# Designing a minibinder against a Hexamita inflata CYTH-like protein

The target is the CYTH-like domain-containing protein from Hexamita inflata.

Target sequence: MEQEIKITINSVEQFNKFINHFEQIPEPEVQTNTYLKNEYLTENKIALRIRDSNNELILTTKQKSKHVNGYFVCEETNTPIERVSVEEFIKNNDNENYKNLEVYAIIKTKRHHRDLNQFHLECDDVVVEHPQHISFCEIECETTDPETCKEQLLQLFAQLEITDFEYSKTTKLGRAMNK

Starting binder: MKITITKEVTGPGIGDGLPSSYTYEVEVDDVELTDELIYLIPLVALDIDDDKPVSVQEELLKNFIEKYVKENQ

A model of the two together, with the target as the first chain:
């Protein structure tokens, strides 16, 4: 069973020192997630998101489909859409359920991939542009051997004098919305 | 309480021709399911990377719900 190690590095300088230590430095992946709402979506408890990644724009809805007898089910629909700005989407879409959309979260992630021995690390430089401007740096690893992963990360942190970090279990949106 | 998250992929060219959906469950105790939380659960589930192991997706959603309840109820 795989578990996740997630570490926030509170210093951009220390994060950059970490990711630049490695010999293999592939190009980062860039993803922008824009979360949208209006009165209709709020009343009906529908999450609406536009994800821009890999040269694709994906419109996603997610909502409760059932809530009975102590269980709650969410269902998701993904629709590739033509490249448009979020502003143009808000202004020009023909769906009556999407009138008066507003942005309530924008999360931009630059994901750097690094290999620490057998462990694959996703090192994220995250900028939240809405509702508030915050930024943070995270290192994530999913592994069946989290204790060895922690040990090797802490050893490398000590070698690089990376001291301003903490373990985390939060999601990016959860962090963006919890001021 | 059990919270089931279904992820469904629409459109052609998905995987090896098998259905492109999966389901995971999160079990939480002593949760008051307010209207706000009913709305936030789908939002956070969208934020959780769907290429993560299912056990990790479950832990992330559970941690969010427990933190939210502790801070807001």
């Amino acid at each position: 069973m795989e578990q996740e190690i997630k570490i926030t590095i509170n210093s951009v300088e220390q994060f950059n020192k970490f990711i630049n230590h490695f010999e293999q430095i592939p190009e980062p992946e860039v993803q922008t997630n824009t979360y949208l709402k209006n009165e209709y979506l709020t009343e009906n408890k529908i999450a609406l998101r536009i994800r821009d990644s890999n040269n694709e724009l994906i419109l996603t809805t997610k909502q409760k489909s059932k809530h009975v007898n102590g269980y709650f089910v969410c269902e998701e629909t993904n629709t590739p859409i033509e490249r448009v700005s979020v502003e143009e989407f808000i202004k020009n879409n023909d769906n009556e359920n999407y009138k008066n959309l507003e942005v309530y979260a924008i999360i931009k992630t630059k994901r750097h991939h690094r290999d620490l021995n057998q462990f694959h690390l996703e090192c994220d430089d995250v900028v939240v542009e809405h509702p508030q401007h915050i930024s943070f740096c995270e290192i994530e690893c999913e592994t069946t051997d989290p204790e060895t992963c922690k040990e090797q990360l802490l050893q490398l942190f000590a070698q690089l004098e990376i001291t301003d970090f903490e373990y985390s279990k939060t999601t990016k949106l959860g962090r963006a919305m919890n001021k | 309480m059990k919270i089931t998250i279904t992820k469904e992929v629409t459109g052609p060219g998905i995987g090896d021709g098998l259905p492109s959906s999966y389901t995971y469950e999160v079990e939480v105790d002593d949760v008051e399911l307010t209207d706000e939380l009913i709305y936030l659960i789908p939002l956070v589930a969208l934020d959780i990377d769907d290429d993560k192991p299912v056990s990790v997706q479950e832990e992330l959603l559970k941690n969010f719900i427990e933190k939210y309840v502790k801070e807001n109820q």

All structures and binding outcomes here are computed predictions, not measurements.

## 1. E25D

Binder Glu25, on the second strand, has no steady contact with the target. Following E25D, the target is predicted to be bound better than by the starting design.

Asp25 finds no partner either. Elsewhere, binder Thr4 gains packing against target Tyr71 while some backbone hydrogen bonds disappear, so the contacts offer no clear explanation. This variant becomes the template, the design on which further changes are made.

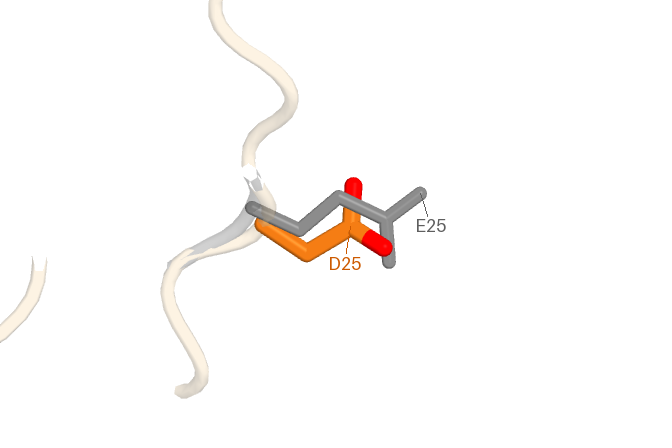
E25D with the old binder laid onto the new pose, old side chain gray and new orange; target residues, blue in close-ups, are too distant to appear. These views use one predicted model apiece and draw its polar contacts as dashes; the description keeps to bonds found in a majority of the models.

## 2. P42Q, L46M and D50Q

In the binder's first helix, Pro42 rests against target Lys64 and Phe72, and Leu46 against target Lys62, Gln63 and Cys74. Binder loop residue Asp50 lies near target Glu76. The predicted effect of P42Q, L46M and D50Q is much weaker binding.

No reliable pose emerges. A polar glutamine may fit poorly beside target Phe72, but the three changes cannot be separated. The template stands.

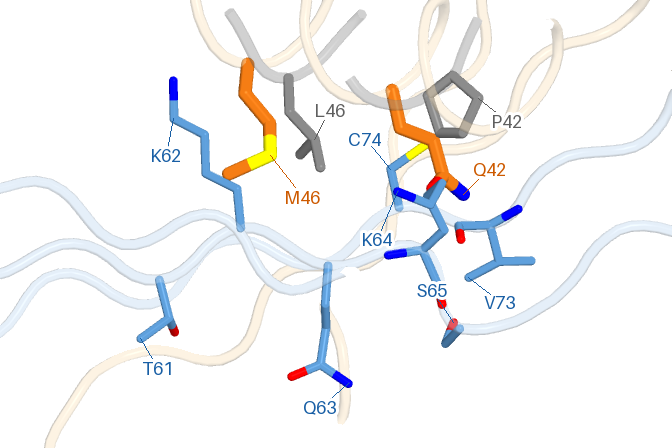
L46M and P42Q laid onto the earlier pose, near target Lys62, Gln63, Lys64 and Cys74.

## 3. T23I

Thr23, on the binder's second strand, lacks a consistent target partner. With T23I, the binder is modelled as holding the target more loosely.

Ile23 meets target Val73 and the pose shifts. The second strand pairs with target Glu76 and Asn78, while the first loses contacts with target Tyr71 and Phe72, perhaps a poor trade here. The change is dropped.

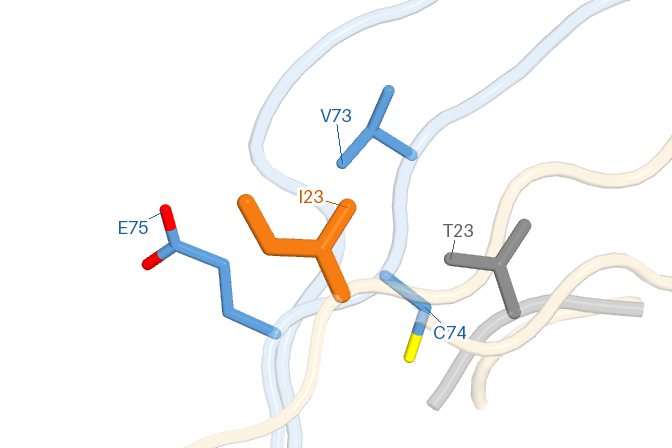
T23I beside target Val73, Cys74 and Glu75, with the old binder laid onto the new pose.

## 4. V56T

Val56, in the binder's second helix, nestles against target Gln3 and Glu4. After V56T, the target is expected to be bound far worse than by the template.

The variant cannot be placed with confidence and is discarded. Threonine is nearly valine's shape, so the likely cost is putting a hydroxyl where a methyl packed.

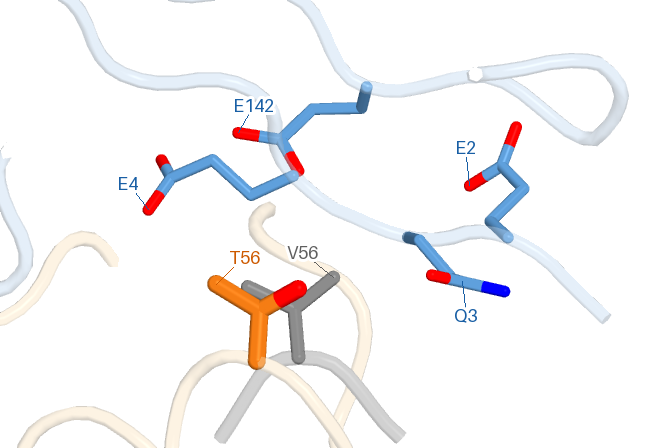
V56T with target Glu2, Gln3, Glu4 and Glu142.

## 5. N63D

Further along that helix, binder Asn63 leans on target Lys169. The computed effect of N63D is that binding weakens.

Asp63 forms a salt bridge with that lysine, but the pose shifts and the first strand loses contacts with target Tyr71 and Phe72. The rearrangement may outweigh the charge pair, and Asn63 stays.

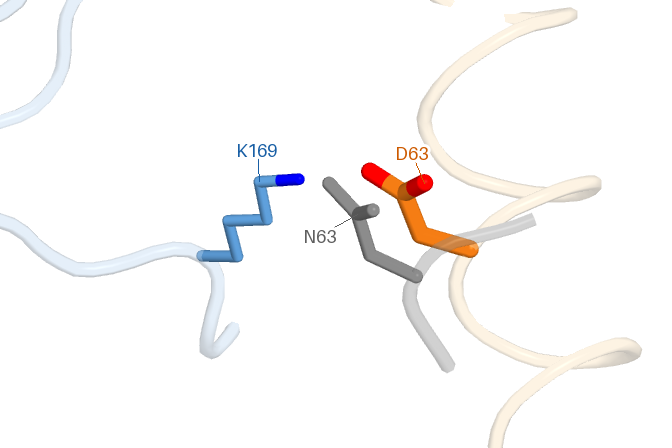
N63D beside target Lys169.

## 6. E27R

Binder Glu27, on the second strand, makes no lasting target contact. Carrying E27R, the binder is predicted to bind more loosely.

The pose is different, yet Arg27 also lacks a steady partner, so local contacts do not explain the loss. The template is unchanged.

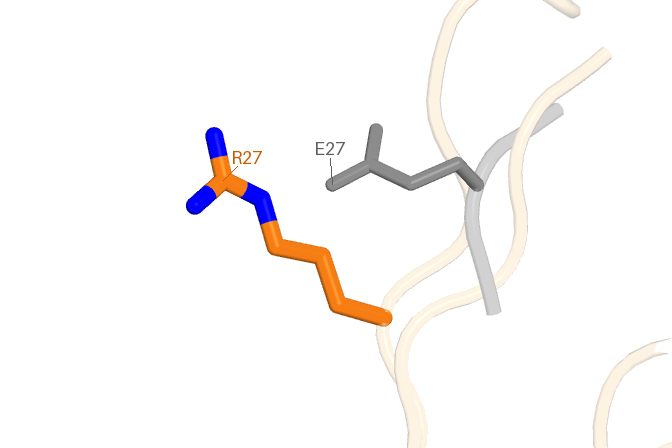
E27R with the old binder laid onto the new pose and no target residue close enough to draw.

## 7. L18G, E27R and P42L

Neither Leu18, in a binder loop, nor Glu27 steadily touches the target, while Pro42 contacts target Lys64 and Phe72. Following L18G, E27R and P42L, the target is predicted to be bound better than by the template.

Gly18 grazes target Asn78 and Pro80, Arg27 lies against target Tyr71, and Leu42 fits against target Lys62, Gln63 and Cys74. The pose shifts, with first-strand contacts giving way to second-strand backbone pairing along target Cys74, Glu76 and Asn78.

Part of that pairing appears with T23I and N63D, so it probably needs support, perhaps from leucine's packing or glycine's flexibility. No single change can take the credit, and E27R alone is unfavorable. All three enter the template.

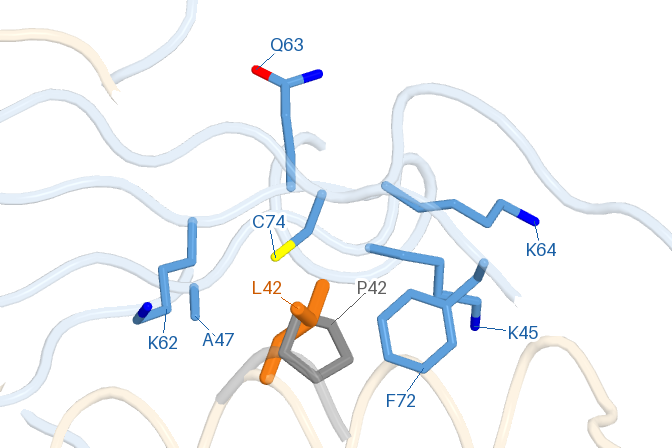
P42L near target Lys62, Gln63, Phe72 and Cys74, with the old binder laid onto the new pose.

## 8. A45M

Ala45, in the binder's first helix, touches target Lys62. The expected effect of A45M is stronger binding.

Met45 keeps that partner, plausibly covering more of the lysine's hydrocarbon stem. Binder Tyr22 and Thr23 gain contacts with target Glu76 and Glu75, respectively, although binder Glu36 loses its salt bridge to target Lys45. Met45 is carried forward.

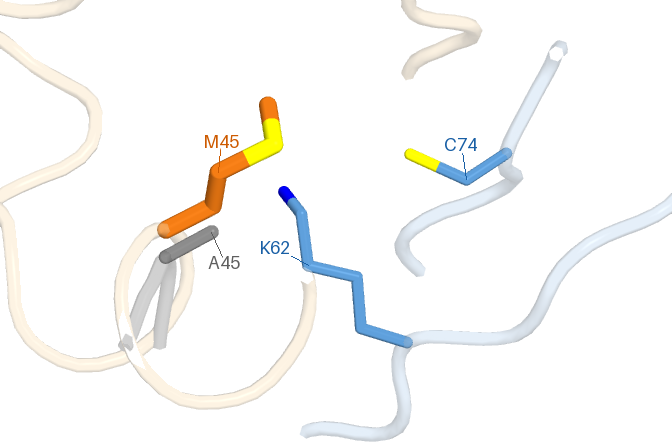
A45M with target Lys62 and Cys74.

## 9. S21L

Ser21, on the binder's second strand, only brushes target Glu76 and Thr77. With S21L, modelled binding is much like the template's.

Leu21 settles against target Thr77, but this contact apparently adds little, and the serine stays.

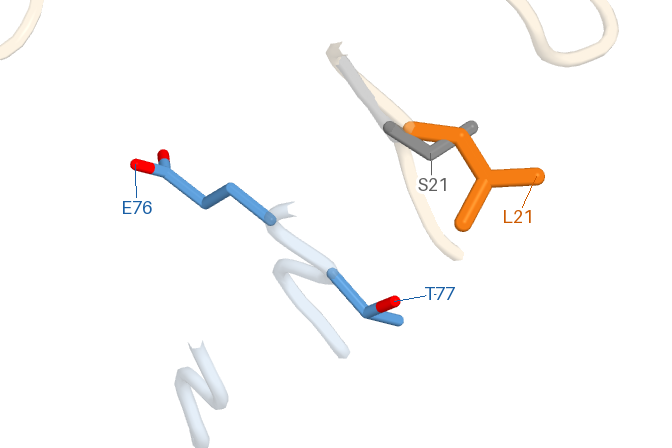
S21L beside target Glu76 and Thr77.

## 10. K67N

Lys67, in the binder's second helix, has no regular target partner. After K67N, the target is predicted to be bound about as well as by the template.

Asn67 has none either, which probably explains the indifference. The change is not kept.

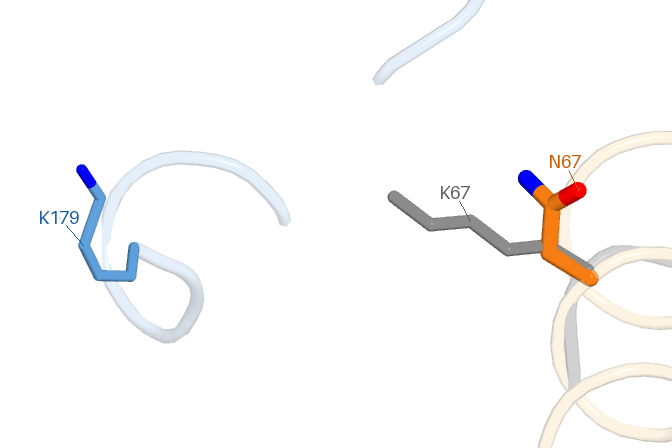
K67N with target Lys179.

## 11. R27K, V28I and Y39W

Binder Arg27 contacts target Tyr71, Val28 pairs with the backbone of target Gly70, and first-helix Tyr39 touches target Lys45 and Ile46. Together, R27K, V28I and Y39W leave predicted binding neither clearly stronger nor weaker.

Trp39 spreads across target Lys37, Thr42, Lys45 and Tyr104 and hydrogen-bonds to the target's Ile46 backbone. Ile28 preserves the pairing, but binder Lys27 and Leu33 give up packing against target Tyr71. Gains and losses may cancel, and the template stands.

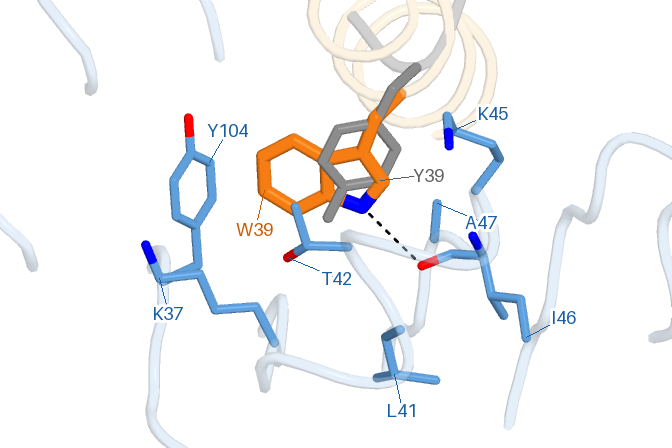
Y39W among target Lys37, Thr42, Lys45, Ile46 and Tyr104.

## 12. I41L, D49L and L60Y

On the binder, first-helix Ile41 touches target Phe72, loop residue Asp49 forms a salt bridge with target Arg111, and second-helix Leu60 meets target Lys169. With I41L, D49L and L60Y, the binder is expected to bind much like the template.

Leu41 keeps its packing, Leu49 forfeits the salt bridge, and Tyr60 hydrogen-bonds to target Glu4 and Lys6, possibly compensating. None is adopted.

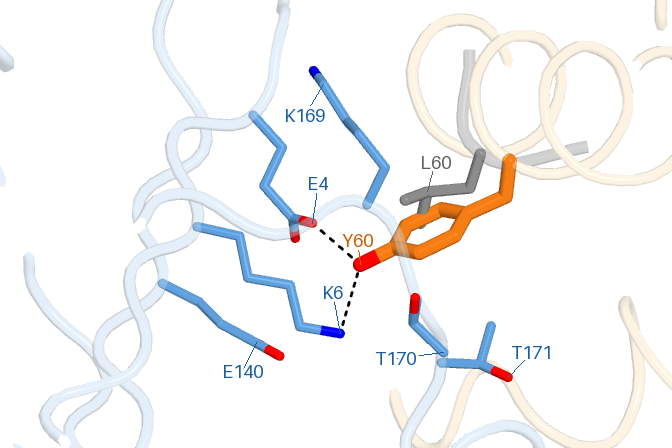
L60Y near target Glu4, Lys6, Lys169 and Thr171.

## 13. D47Q

Asp47, ending the binder's first helix, hydrogen-bonds to target Thr171 and the backbone of target Lys172 and Leu173. Following D47Q, computed binding roughly matches the template's.

Gln47 retains the bonds to target Thr171 and Leu173, suggesting that hydrogen bonding matters more here than charge. The template keeps Asp47.

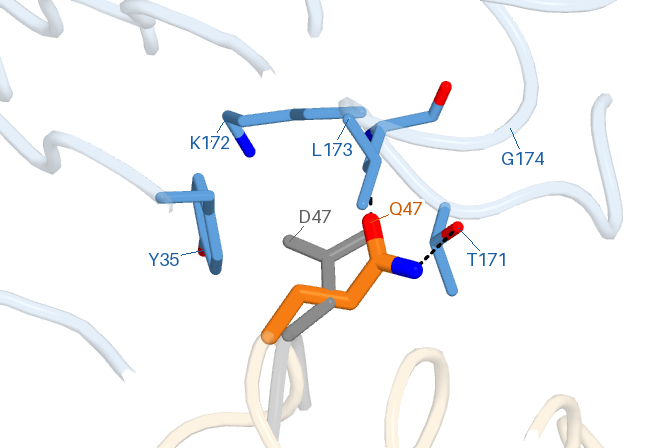
D47Q with target Tyr35, Thr171, Lys172 and Leu173.

## 14. S20L, D35Y and D47Q

Binder Ser20 pairs with the backbone of target Asn78, first-helix Asp35 forms a salt bridge with target Lys64, and Asp47 holds target Thr171 through Leu173. The predicted effect of S20L, D35Y and D47Q is far weaker binding.

The binder adopts a different pose, with all three positions leaving their partners. Since D47Q alone is tolerated, suspicion falls on S20L, D35Y or the combination. The variant is set aside.

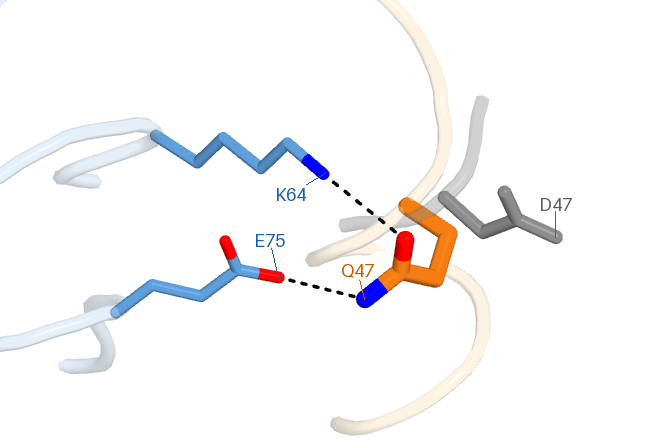
D47Q near target Lys64 and Glu75, with the old binder laid onto the new pose.

## 15. I38K

Ile38, in the binder's first helix, sits among target Lys64, His67 and Phe72. With I38K, the binder is modelled as holding the target far more loosely.

Lys38 still touches target His67 and Phe72, even hydrogen-bonding to the histidine, but brings a positive charge close to target Lys64. Repulsion and partial burial of that charge are likely costs. Ile38 stays.

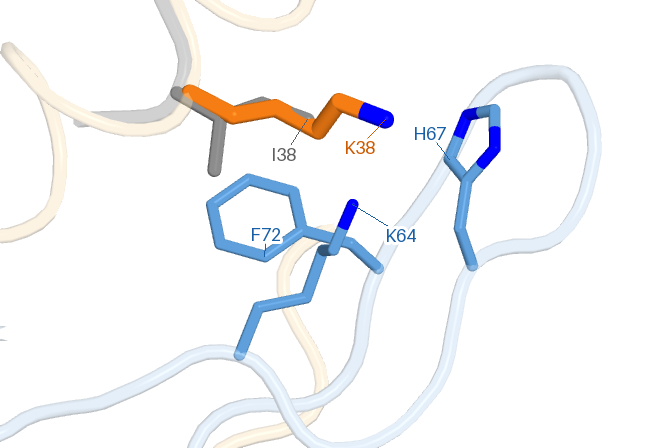
I38K among target Lys64, His67 and Phe72.

## 16. Y24F

Tyr24, on the binder's second strand, lies against target Lys62, Cys74 and Glu76. After Y24F, the target is expected to be bound about as well as by the template.

Phe24 keeps the packing against target Lys62 and Cys74 and the backbone pairing with the latter, so the hydroxyl seems dispensable. The template is retained.

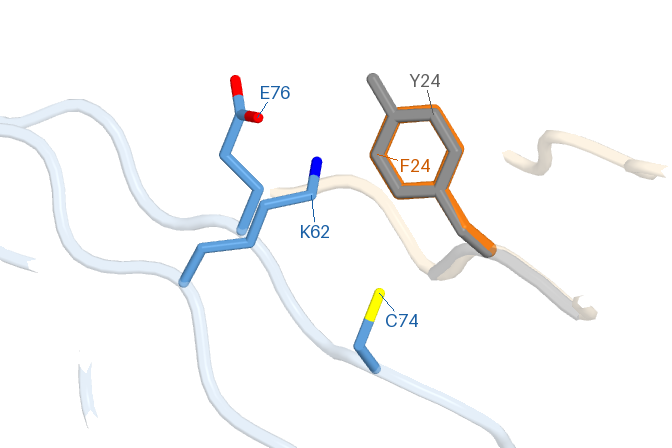
Y24F with target Lys62, Cys74 and Glu76.

## The resulting design and the target's preferences

The best design is variant 8, carrying L18G, E25D, E27R, P42L and A45M. It is predicted to bind far better than the start, with a confidently modelled interface.

Final binder: MKITITKEVTGPGIGDGGPSSYTYDVRVDDVELTDELIYLILLVMLDIDDDKPVSVQEELLKNFIEKYVKENQ

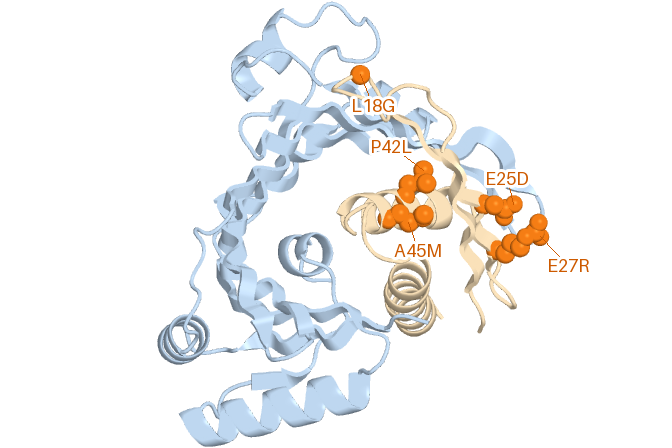
The final complex, target pale blue and binder pale orange, with side chains that differ from the start as orange spheres.

The predictions favor a binder strand whose positions 20 to 28 pair with the target backbone from Asn78 back to Gly70, with either tyrosine or phenylalanine at 24. Alongside it, they favor a hydrophobic helix face: binder Ile38 and Ile41 against target Phe72, Leu42 and Met45 against target Lys62, and Leu43 and Leu46 around target Ala47.

Beyond that face, the favored binder has a hydrogen-bond acceptor at 47 and a nonpolar side chain at 56. Its Asp35, Lys52 and Glu59 meet opposite charges on the target, though none is tested alone. Binder positions 21 and 67 tolerate the changes tried.

The predictions argue against positive charge at binder position 38, a hydroxyl at 56 and aspartate at 63. An added contact offers no assurance of better predicted binding, particularly when the pose moves with it.